Interviewer: What surface does this antibody cover?

Designer: It covers a helical face and neighbouring loops on the XRE-family HTH domain of a DNA-binding transcriptional regulator from Lactobacillales, where hydrophobic side chains lie among acidic ones. Every structure and binding effect described here is computed, not measured.

Interviewer: The target sequence is: MKNKVRGYRTMGGYNQKQLADILEITPQSLSAKENGRRSFNDFEKVLLLDLFKEIEPELTIDKLFFDQEVSKS

The starting antibody is: VH: EVKLVESGEGLVKPGGSLKLSCAASGFTIKNQLMSWVRQTPEKRLDWVAYIIEILNSIYYADTVKGRFTISRDNARNTLYLQMSSLKSEDTAMYYCTRDEIIPHKLFIGVWGTGTTVTVSS VL: DIVMTQSQKFMSTSVGDRVSVTCKASQNIMRKVAWYQQKSGQSPKVVIYSASNRFSGVPDRFTGSGSGTDFTLTISNVQSEDLAEYFCHQDYDESRTFGGGTKLEIK

Structure prediction before any mutation:
């Protein structure tokens, strides 16, 4: 489960604590999700896409969350 | 003016089928988090299903999974709920809803007017 | 599914009073709670989101508090138009469950 959340977070100027506060999860949980050890849920994905479109208005879910084919099936 | 208007009300027998529609105006349903929520005669609110097109994601409550299908028609700007194998427990007012995003937060911001489904013999 | 419990089904109060509606989650859901007001014959409307954020146009006599498992909607200086049923709602997981509701009666 690979994603670009850390990249967009850093580009937006957020540290892990700040983004975790926005998503209302722990920094440890955010770290695990950024590293691909845990998945973001649907509501977290919606919020992240909305937030990061402030940096890149044409951002797509596929670009932000580049899912491995195996993990989706 | 943002509005959701449900239709398709009916009285059906147990085991029957019914299709509900929800016409949206003032916004396009494409890429929105759209849902069906029902309110029982006892006034309890039950989440039924959601569809999030931008994530390609659909979720059903366990009580309706396999019996109900949520779908959308973007050209008609309409959300649907196809209900089958209806039970008396499905008797409720059915609302169509849209979530709102205020920066960083989700909540149900738009509720339709509701349409009634009654399942009895 | 996460169970949201509103232990009081009915509450009776008077204009000018302070009333608190409680909601308990079956697990820690952080601050992922919203409160909905439903007046007779109407659809629900959001009053509080993210546990304590007042929705636009909602009077400041409505306040939300709590985190984790215990959440409270407090209405100070209750007005006759506050006659409604109040529901808590979680969006922590995909089940998005509601509390059973608390009907507020104004005398």
């Amino acid at each position: 489960m690979k994603n670009k959340v850390r990249g967009y977070r850093t580009m937006g100027g957020y540290n892990q604590k700040q983004l975790a506060d926005i998503l209302e999860i722990t920094p440890q949980s955010l770290s695990a999700k950024e590293n691909g050890r845990r998945s973001f849920n649907d509501f977290e994905k919606v919020l992240l896409l909305d937030l990061f479109k402030e940096i890149e208005p044409e951002l797509t879910i596929d670009k932000l969350f580049f899912d491995q084919e195996v993990s989706k099936s | 003016e943002v509005k959701l208007v449900e239709s398709g009300e009916g009285l059906v027998k147990p085991g029957g089928s019914l299709k509900l529609s929800c016409a949206a105006s003032g916004f396009t349903i494409k890429n929105q988090l759209m849902s069906w929520v029902r309110q029982t005669p006892e006034k309890r609110l039950d989440w039924v299903a959601y569809i999030i097109e931008i994530l390609n994601s659909i979720y059903y409550a366990d009580t309706v999974k396999g019996r109900f299908t949520i779908s959308r028609d973007n050209a008609r700007n309409t959300l649907y709920l196809q209900m089958s194998s209806l039970k008396s427990e499905d008797t409720a007012m059915y609302y169509c809803t849209r979530d709102e995003i205020i920066p960083h937060k989700l909540f149900i911001g738009v509720w339709g007017t509701g349409t009634t489904v009654t399942v009895s013999s | 599914d996460i169970v949201m419990t509103q232990s009081q089904k009915f509450m009776s109060t008077s204009v000018g009073d302070r009333v608190s509606v409680t909601c308990k989650a079956s697990q820690n859901i952080m601050r992922k709670v919203a409160w909905y007001q439903q007046k007779s014959g109407q659809s629900p409307k959001v009053v509080i989101y993210s546990a304590s954020n007042r929705f636009s146009g909602v009077p400041d006599r409505f306040t939300g508090s709590g985190s984790g498992t215990d959440f409270t909607l407090t209405i100070s200086n209750v007005q006759s138009e506050d006659l409604a049923e109040y529901f808590c709602h979680q969006d922590y997981d995909e089940s998005r469950t509601f509390g059973g509701g608390t009907k507020l009666e104004i005398k």

Numbering is sequential along each chain. H: and L: mark the heavy and light chains, and target residues have no prefix. What happens with H:I54Y and H:L55I?

Designer: In CDR-H2, H:I54 touches L49, while H:L55 lies against D42, K45, V46 and I61. The pair is predicted to improve binding and becomes the parent sequence. The tyrosine reaches both V46 and L49, and the isoleucine keeps D42 and I61. A broader ring may cover this hydrophobic patch better, though neither mutation is tested alone.

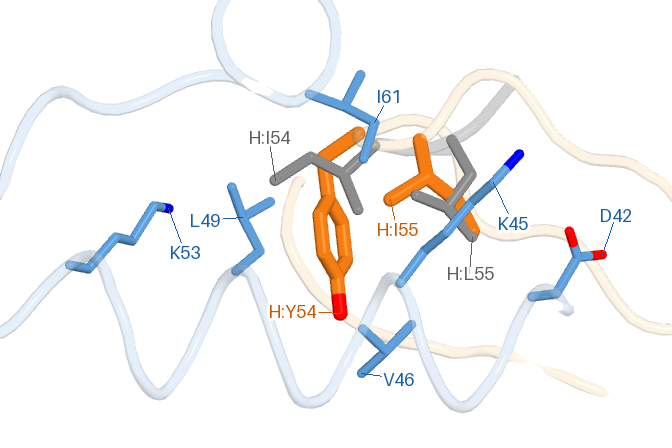
H:I54Y and H:L55I near D42, V46, L49 and I61, with old side chains gray, new ones orange and target residues blue. Each close-up shows one of several predicted models, with close polar atoms joined by dashes; only those that persist from model to model count as bonds in the text.

Interviewer: And L:R96Q?

Designer: This CDR-L3 arginine rests on F43. The modelled interaction gets stronger, so the mutation is kept. Glutamine still touches F43, and L:D91 now does too. A smaller, neutral side chain is probably easier to bury beside the ring.

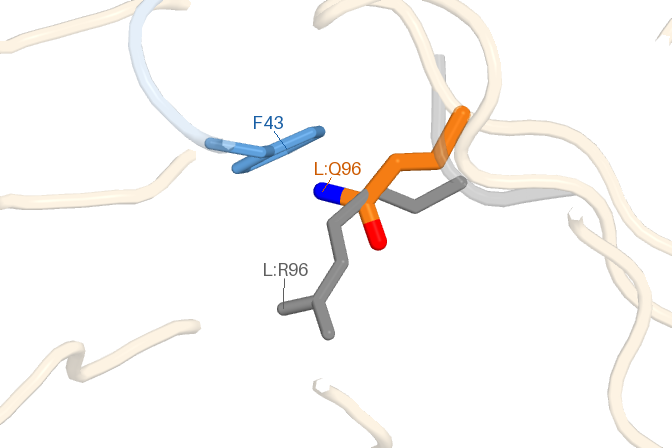
L:R96Q beside F43.

Interviewer: What about H:Y50G with H:S57N?

Designer: Both original CDR-H2 residues hydrogen-bond to D42, and the tyrosine also presses against D42 and F43. The result is a large predicted loss. Asparagine keeps its hydrogen bond, but glycine makes no lasting contact. The missing ring is the likelier cause, although the two changes come together.

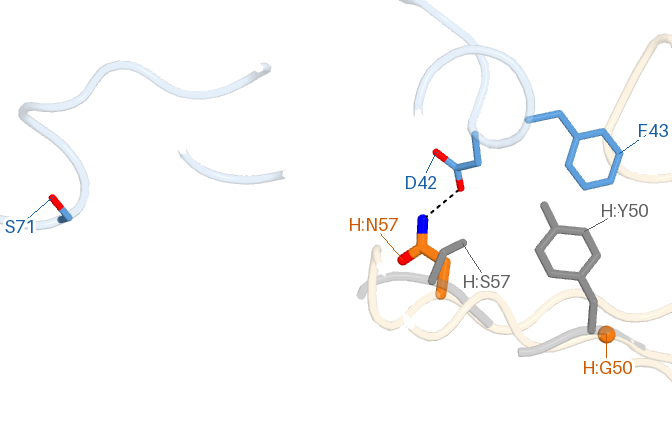
H:Y50G and H:S57N near D42 and F43.

Interviewer: How do H:Y54D and H:H104F fare?

Designer: H:Y54 covers V46 and L49, and H:H104 in CDR-H3 touches I22 and L51. This variant is predicted to bind much more weakly. Phenylalanine retains the histidine's partners, whereas aspartate loses V46. I suspect the cost of putting a charge on a hydrophobic patch, but cannot clear the phenylalanine.

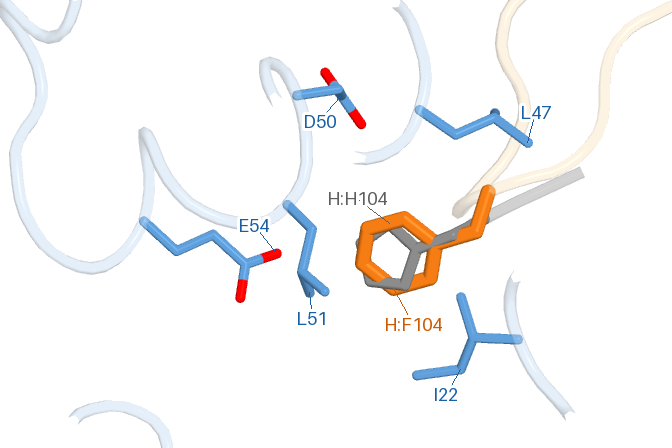
H:H104F near I22 and L51.

Interviewer: Is L:E94Y tried?

Designer: Yes. This CDR-L3 glutamate touches N41, D42 and F43 and hydrogen-bonds to the D42 backbone, despite the nearby like charge. Replacing it is computed to be strongly unfavorable. Tyrosine keeps N41 and D42 but loses the hydrogen bond and F43, which seem to matter more than relieving the repulsion.

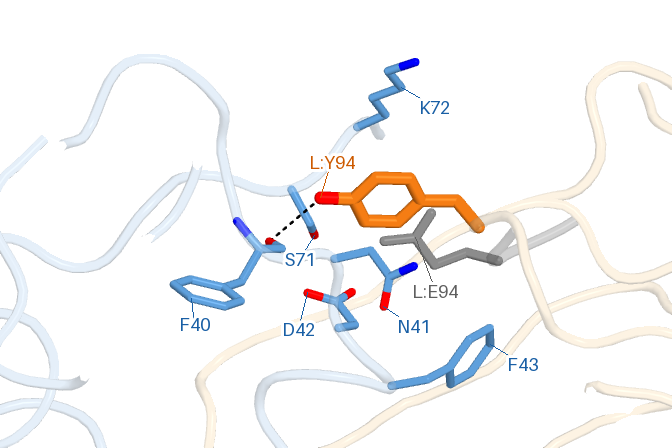
L:E94Y near N41, D42 and F43.

Interviewer: What about L:M30F and L:D91N together?

Designer: L:M30 in CDR-L1 lies along E24, I25 and T26, and L:D91 touches F43. There is a predicted gain, and both join the parent sequence. Phenylalanine covers E24 and I25, and asparagine stays on F43. Hydrogen bonds are lost from H:K105 and L:S50, while the L:R31 backbone gains one to E24. Removing a charge beside F43 may help, as may the new ring, but their shares are unknown.

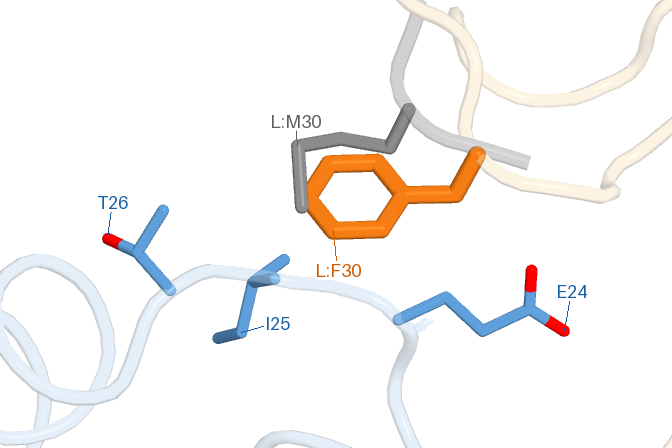
L:M30F beside E24, I25 and T26.

Interviewer: And H:Y50W with L:N91L?

Designer: Both existing residues touch F43, and H:Y50 hydrogen-bonds to D42. The combination is predicted to impair binding. The replacements both reach F43, but tryptophan lacks the tyrosine's hydroxyl and makes no hydrogen bond to D42, a plausible cause.

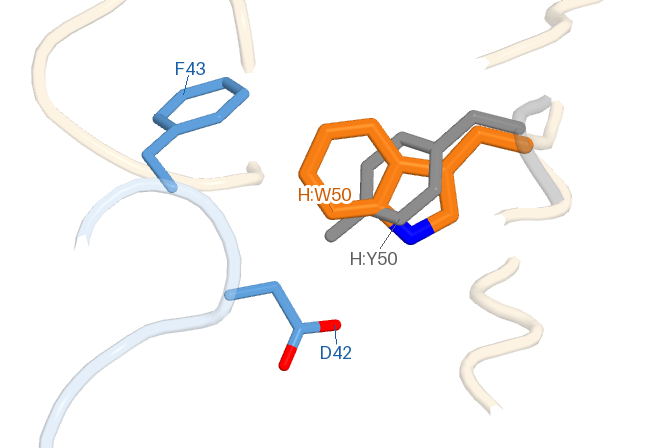
H:Y50W near D42 and F43.

Interviewer: What does H:H104Y do?

Designer: The histidine sits against I22 and L51, and predicted binding is about the same after the swap. Tyrosine keeps both and adds a hydrogen bond to E54, perhaps one that merely replaces a bond to water. The parent sequence stays.

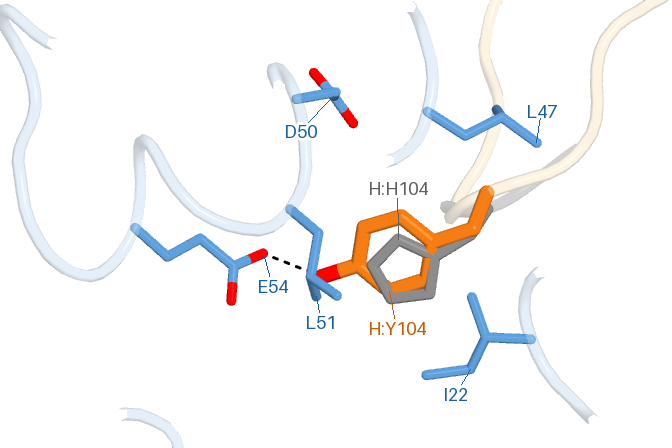
H:H104Y near I22, L51 and E54.

Interviewer: And H:Y50W by itself?

Designer: It replaces the tyrosine that touches F43 and bonds to D42, and the modelled interaction gets far weaker. Tryptophan contacts both residues without the hydrogen bond, so aromatic bulk seems insufficient. The milder loss alongside L:N91L suggests that leucine partly compensates in that setting.

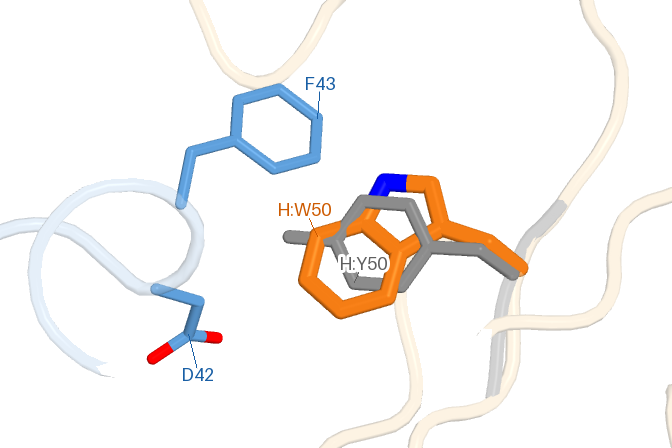
H:Y50W alone, beside D42 and F43.

Interviewer: What comes of H:L33V with L:R31K?

Designer: H:L33 in CDR-H1 touches F43, and L:R31 in CDR-L1 bonds to E24 through its backbone. Predicted binding hardly moves. Valine contacts V46 instead, H:Y54 loses V46, and lysine preserves the backbone bond. The packing appears to be rearranged without net benefit.

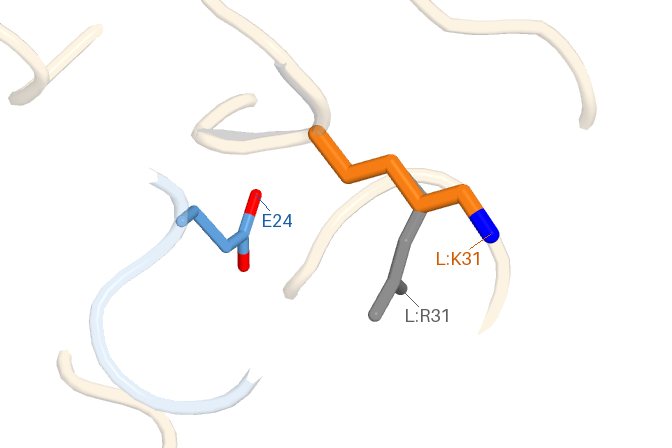
L:R31K beside E24.

Interviewer: Suppose L:R31K is paired with H:H104Y?

Designer: The arginine's backbone holds E24, and the histidine meets I22 and L51. The pair is computed to be roughly neutral. Those contacts persist, and the added bond to E54 again seems to bring little.

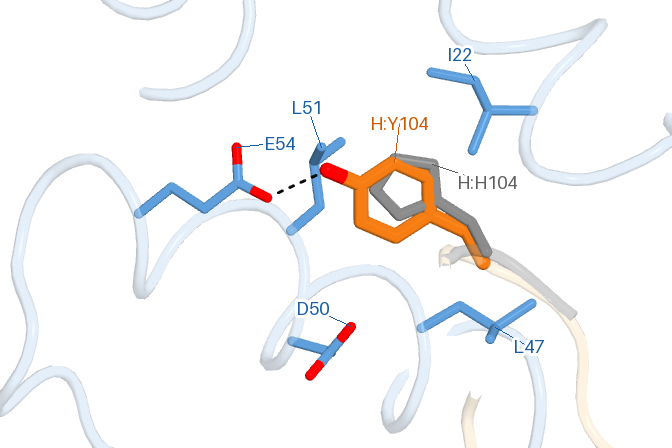
H:H104Y, from the paired variant, near I22, L51 and E54.

Interviewer: And L:R31K alone?

Designer: Only the arginine's backbone link to E24 is at stake, and there is no clear predicted change. Lysine makes the same link, presumably because a main-chain bond depends little on the side chain.

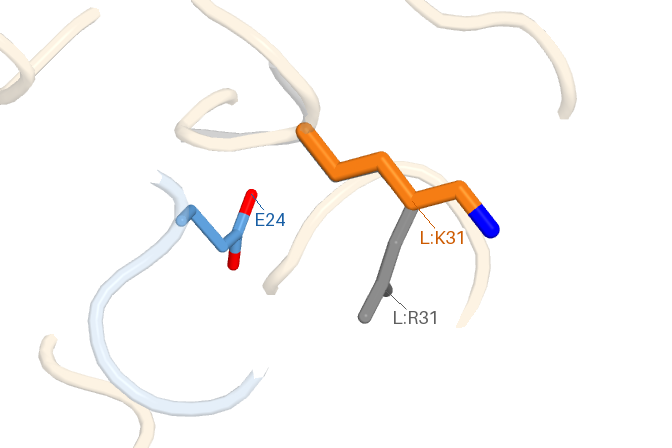
L:R31K alone, next to E24.

Interviewer: How about H:L33V alone?

Designer: The leucine rests on F43, and shortening it leaves the modelled interaction about as strong. Valine again takes up V46 as H:Y54 lets go. F43 has several other partners, which may cushion the change.

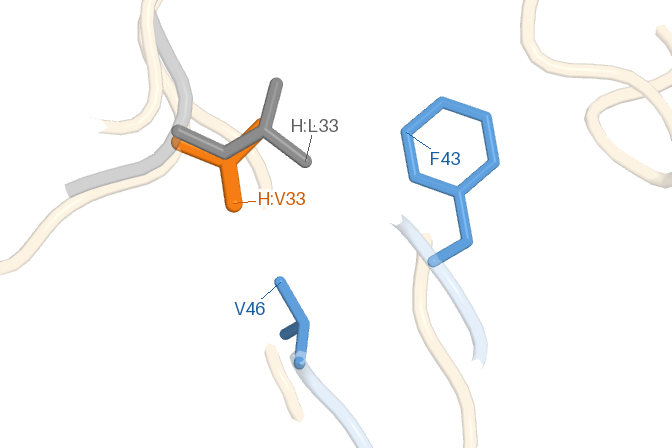
H:L33V near F43 and V46.

Interviewer: What happens with L:K32A and L:Y92H?

Designer: L:K32 in CDR-L1 touches E24 and bonds to the L23 backbone, while the L:Y92 backbone in CDR-L3 bonds to N41. The variant is predicted to bind about as tightly as the parent sequence. Alanine only grazes E24, but histidine keeps the N41 bond and adds one to the E24 backbone, possibly offsetting the lysine's loss.

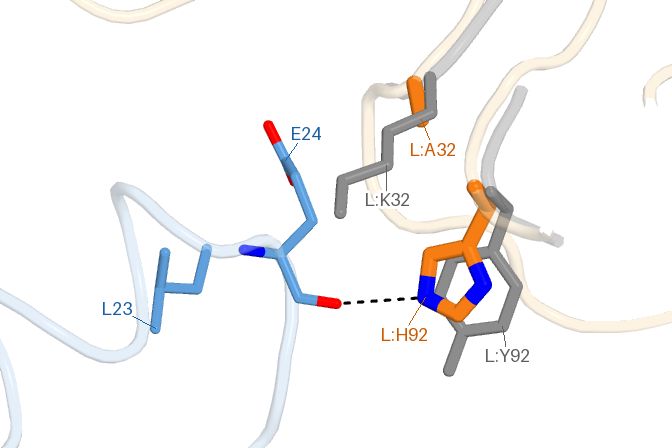
L:K32A and L:Y92H near L23 and E24.

Interviewer: And H:L33V with H:H104Y?

Designer: The leucine meets F43, and the histidine I22 and L51. Together the mutations give neither a predicted gain nor a loss. Valine shifts to V46 and tyrosine adds E54, as they do separately, with no sign of cooperation.

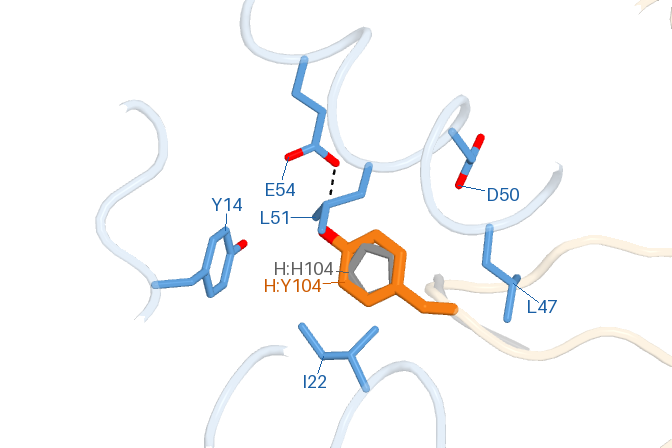
H:H104Y, from the variant with H:L33V, near I22, L51 and E54.

Interviewer: What about L:R31Y with L:Y92F?

Designer: Both original residues use their backbones, bonding to E24 and N41 respectively. The computed effect is negligible. Both bonds survive, and the new tyrosine also leans on E24. These positions probably tolerate substitution because the main chain does the work.

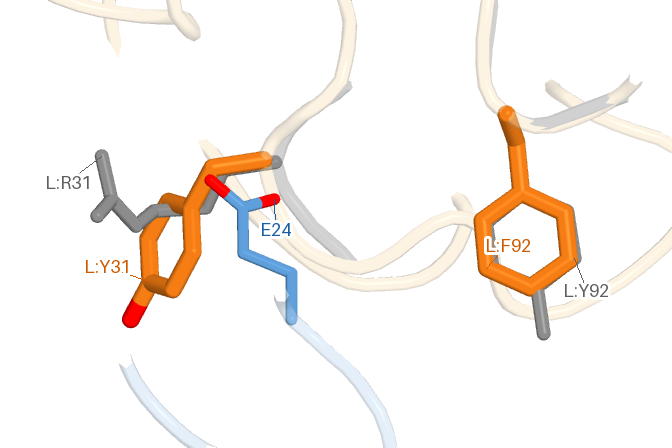
L:R31Y and L:Y92F with E24.

Interviewer: Does H:L33I change anything?

Designer: It replaces the leucine on F43, and predicted binding stays essentially level. Like valine, isoleucine contacts V46 instead, so several aliphatic shapes seem to fit here.

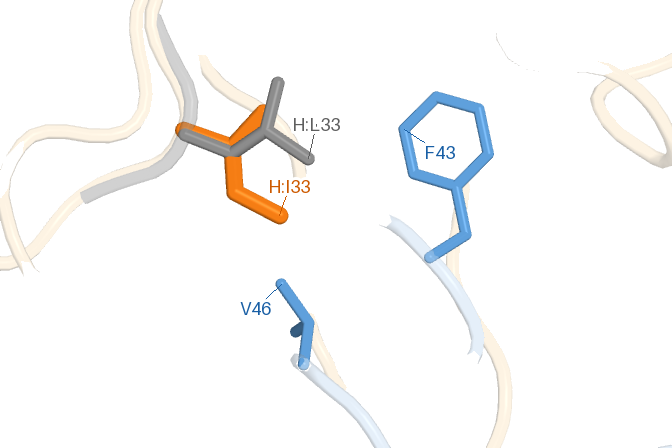
H:L33I near F43 and V46.

Interviewer: And H:Y50D with L:E94Q?

Designer: The tyrosine bonds to D42 and the glutamate to its backbone, and both touch F43. The pair is predicted to impair binding severely. Glutamine keeps the backbone bond and adds another to D42, while aspartate gives up the tyrosine's contacts and puts a negative charge near D42. That points to H:Y50D, though it is not isolated.

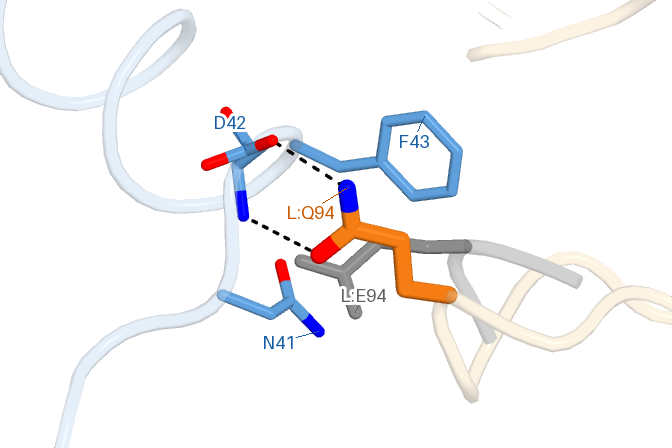
L:E94Q near N41, D42 and F43.

Interviewer: Which design comes out best overall?

Designer: The one carrying H:I54Y, H:L55I, L:R96Q, L:M30F and L:D91N. It is predicted to bind much more tightly than the start, with a confidently modelled interface. Its sequence is: VH: EVKLVESGEGLVKPGGSLKLSCAASGFTIKNQLMSWVRQTPEKRLDWVAYIIEYINSIYYADTVKGRFTISRDNARNTLYLQMSSLKSEDTAMYYCTRDEIIPHKLFIGVWGTGTTVTVSS VL: DIVMTQSQKFMSTSVGDRVSVTCKASQNIFRKVAWYQQKSGQSPKVVIYSASNRFSGVPDRFTGSGSGTDFTLTISNVQSEDLAEYFCHQNYDESQTFGGGTKLEIK

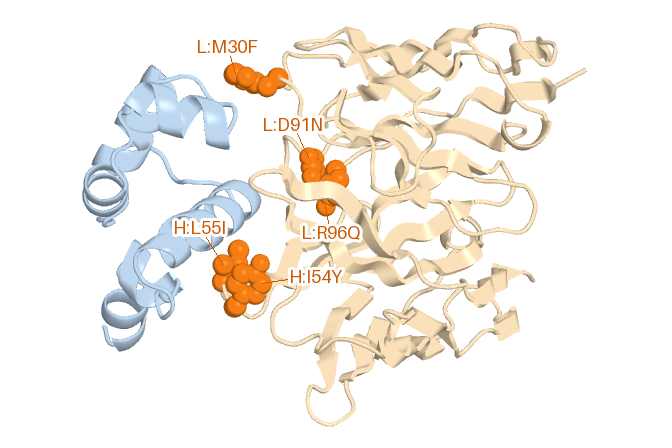
The final complex, with the target pale blue, the binder pale orange and the changed side chains as orange spheres.

Interviewer: So what does this target want from a binder?

Designer: The predictions favor a close fit around D42 and F43. H:Y50 supplies both a ring and a hydrogen bond, H:S57 also bonds to D42, and L:E94 holds its backbone. Beside F43, they favor neutral L:Q96 and, with less certainty, L:N91, while H:L106 adds hydrophobic contact. H:Y54 and H:I55 together suit the patch formed by V46, L49 and I61, and L:F30 covers E24 and I25, near the H:K105 salt bridge to E24.

There is latitude for aliphatic residues at H:33, histidine or tyrosine at H:104, and varied side chains at L:31 and L:92. The predictions argue against replacing H:Y50, putting tyrosine at L:94 and, probably, placing aspartate at H:54.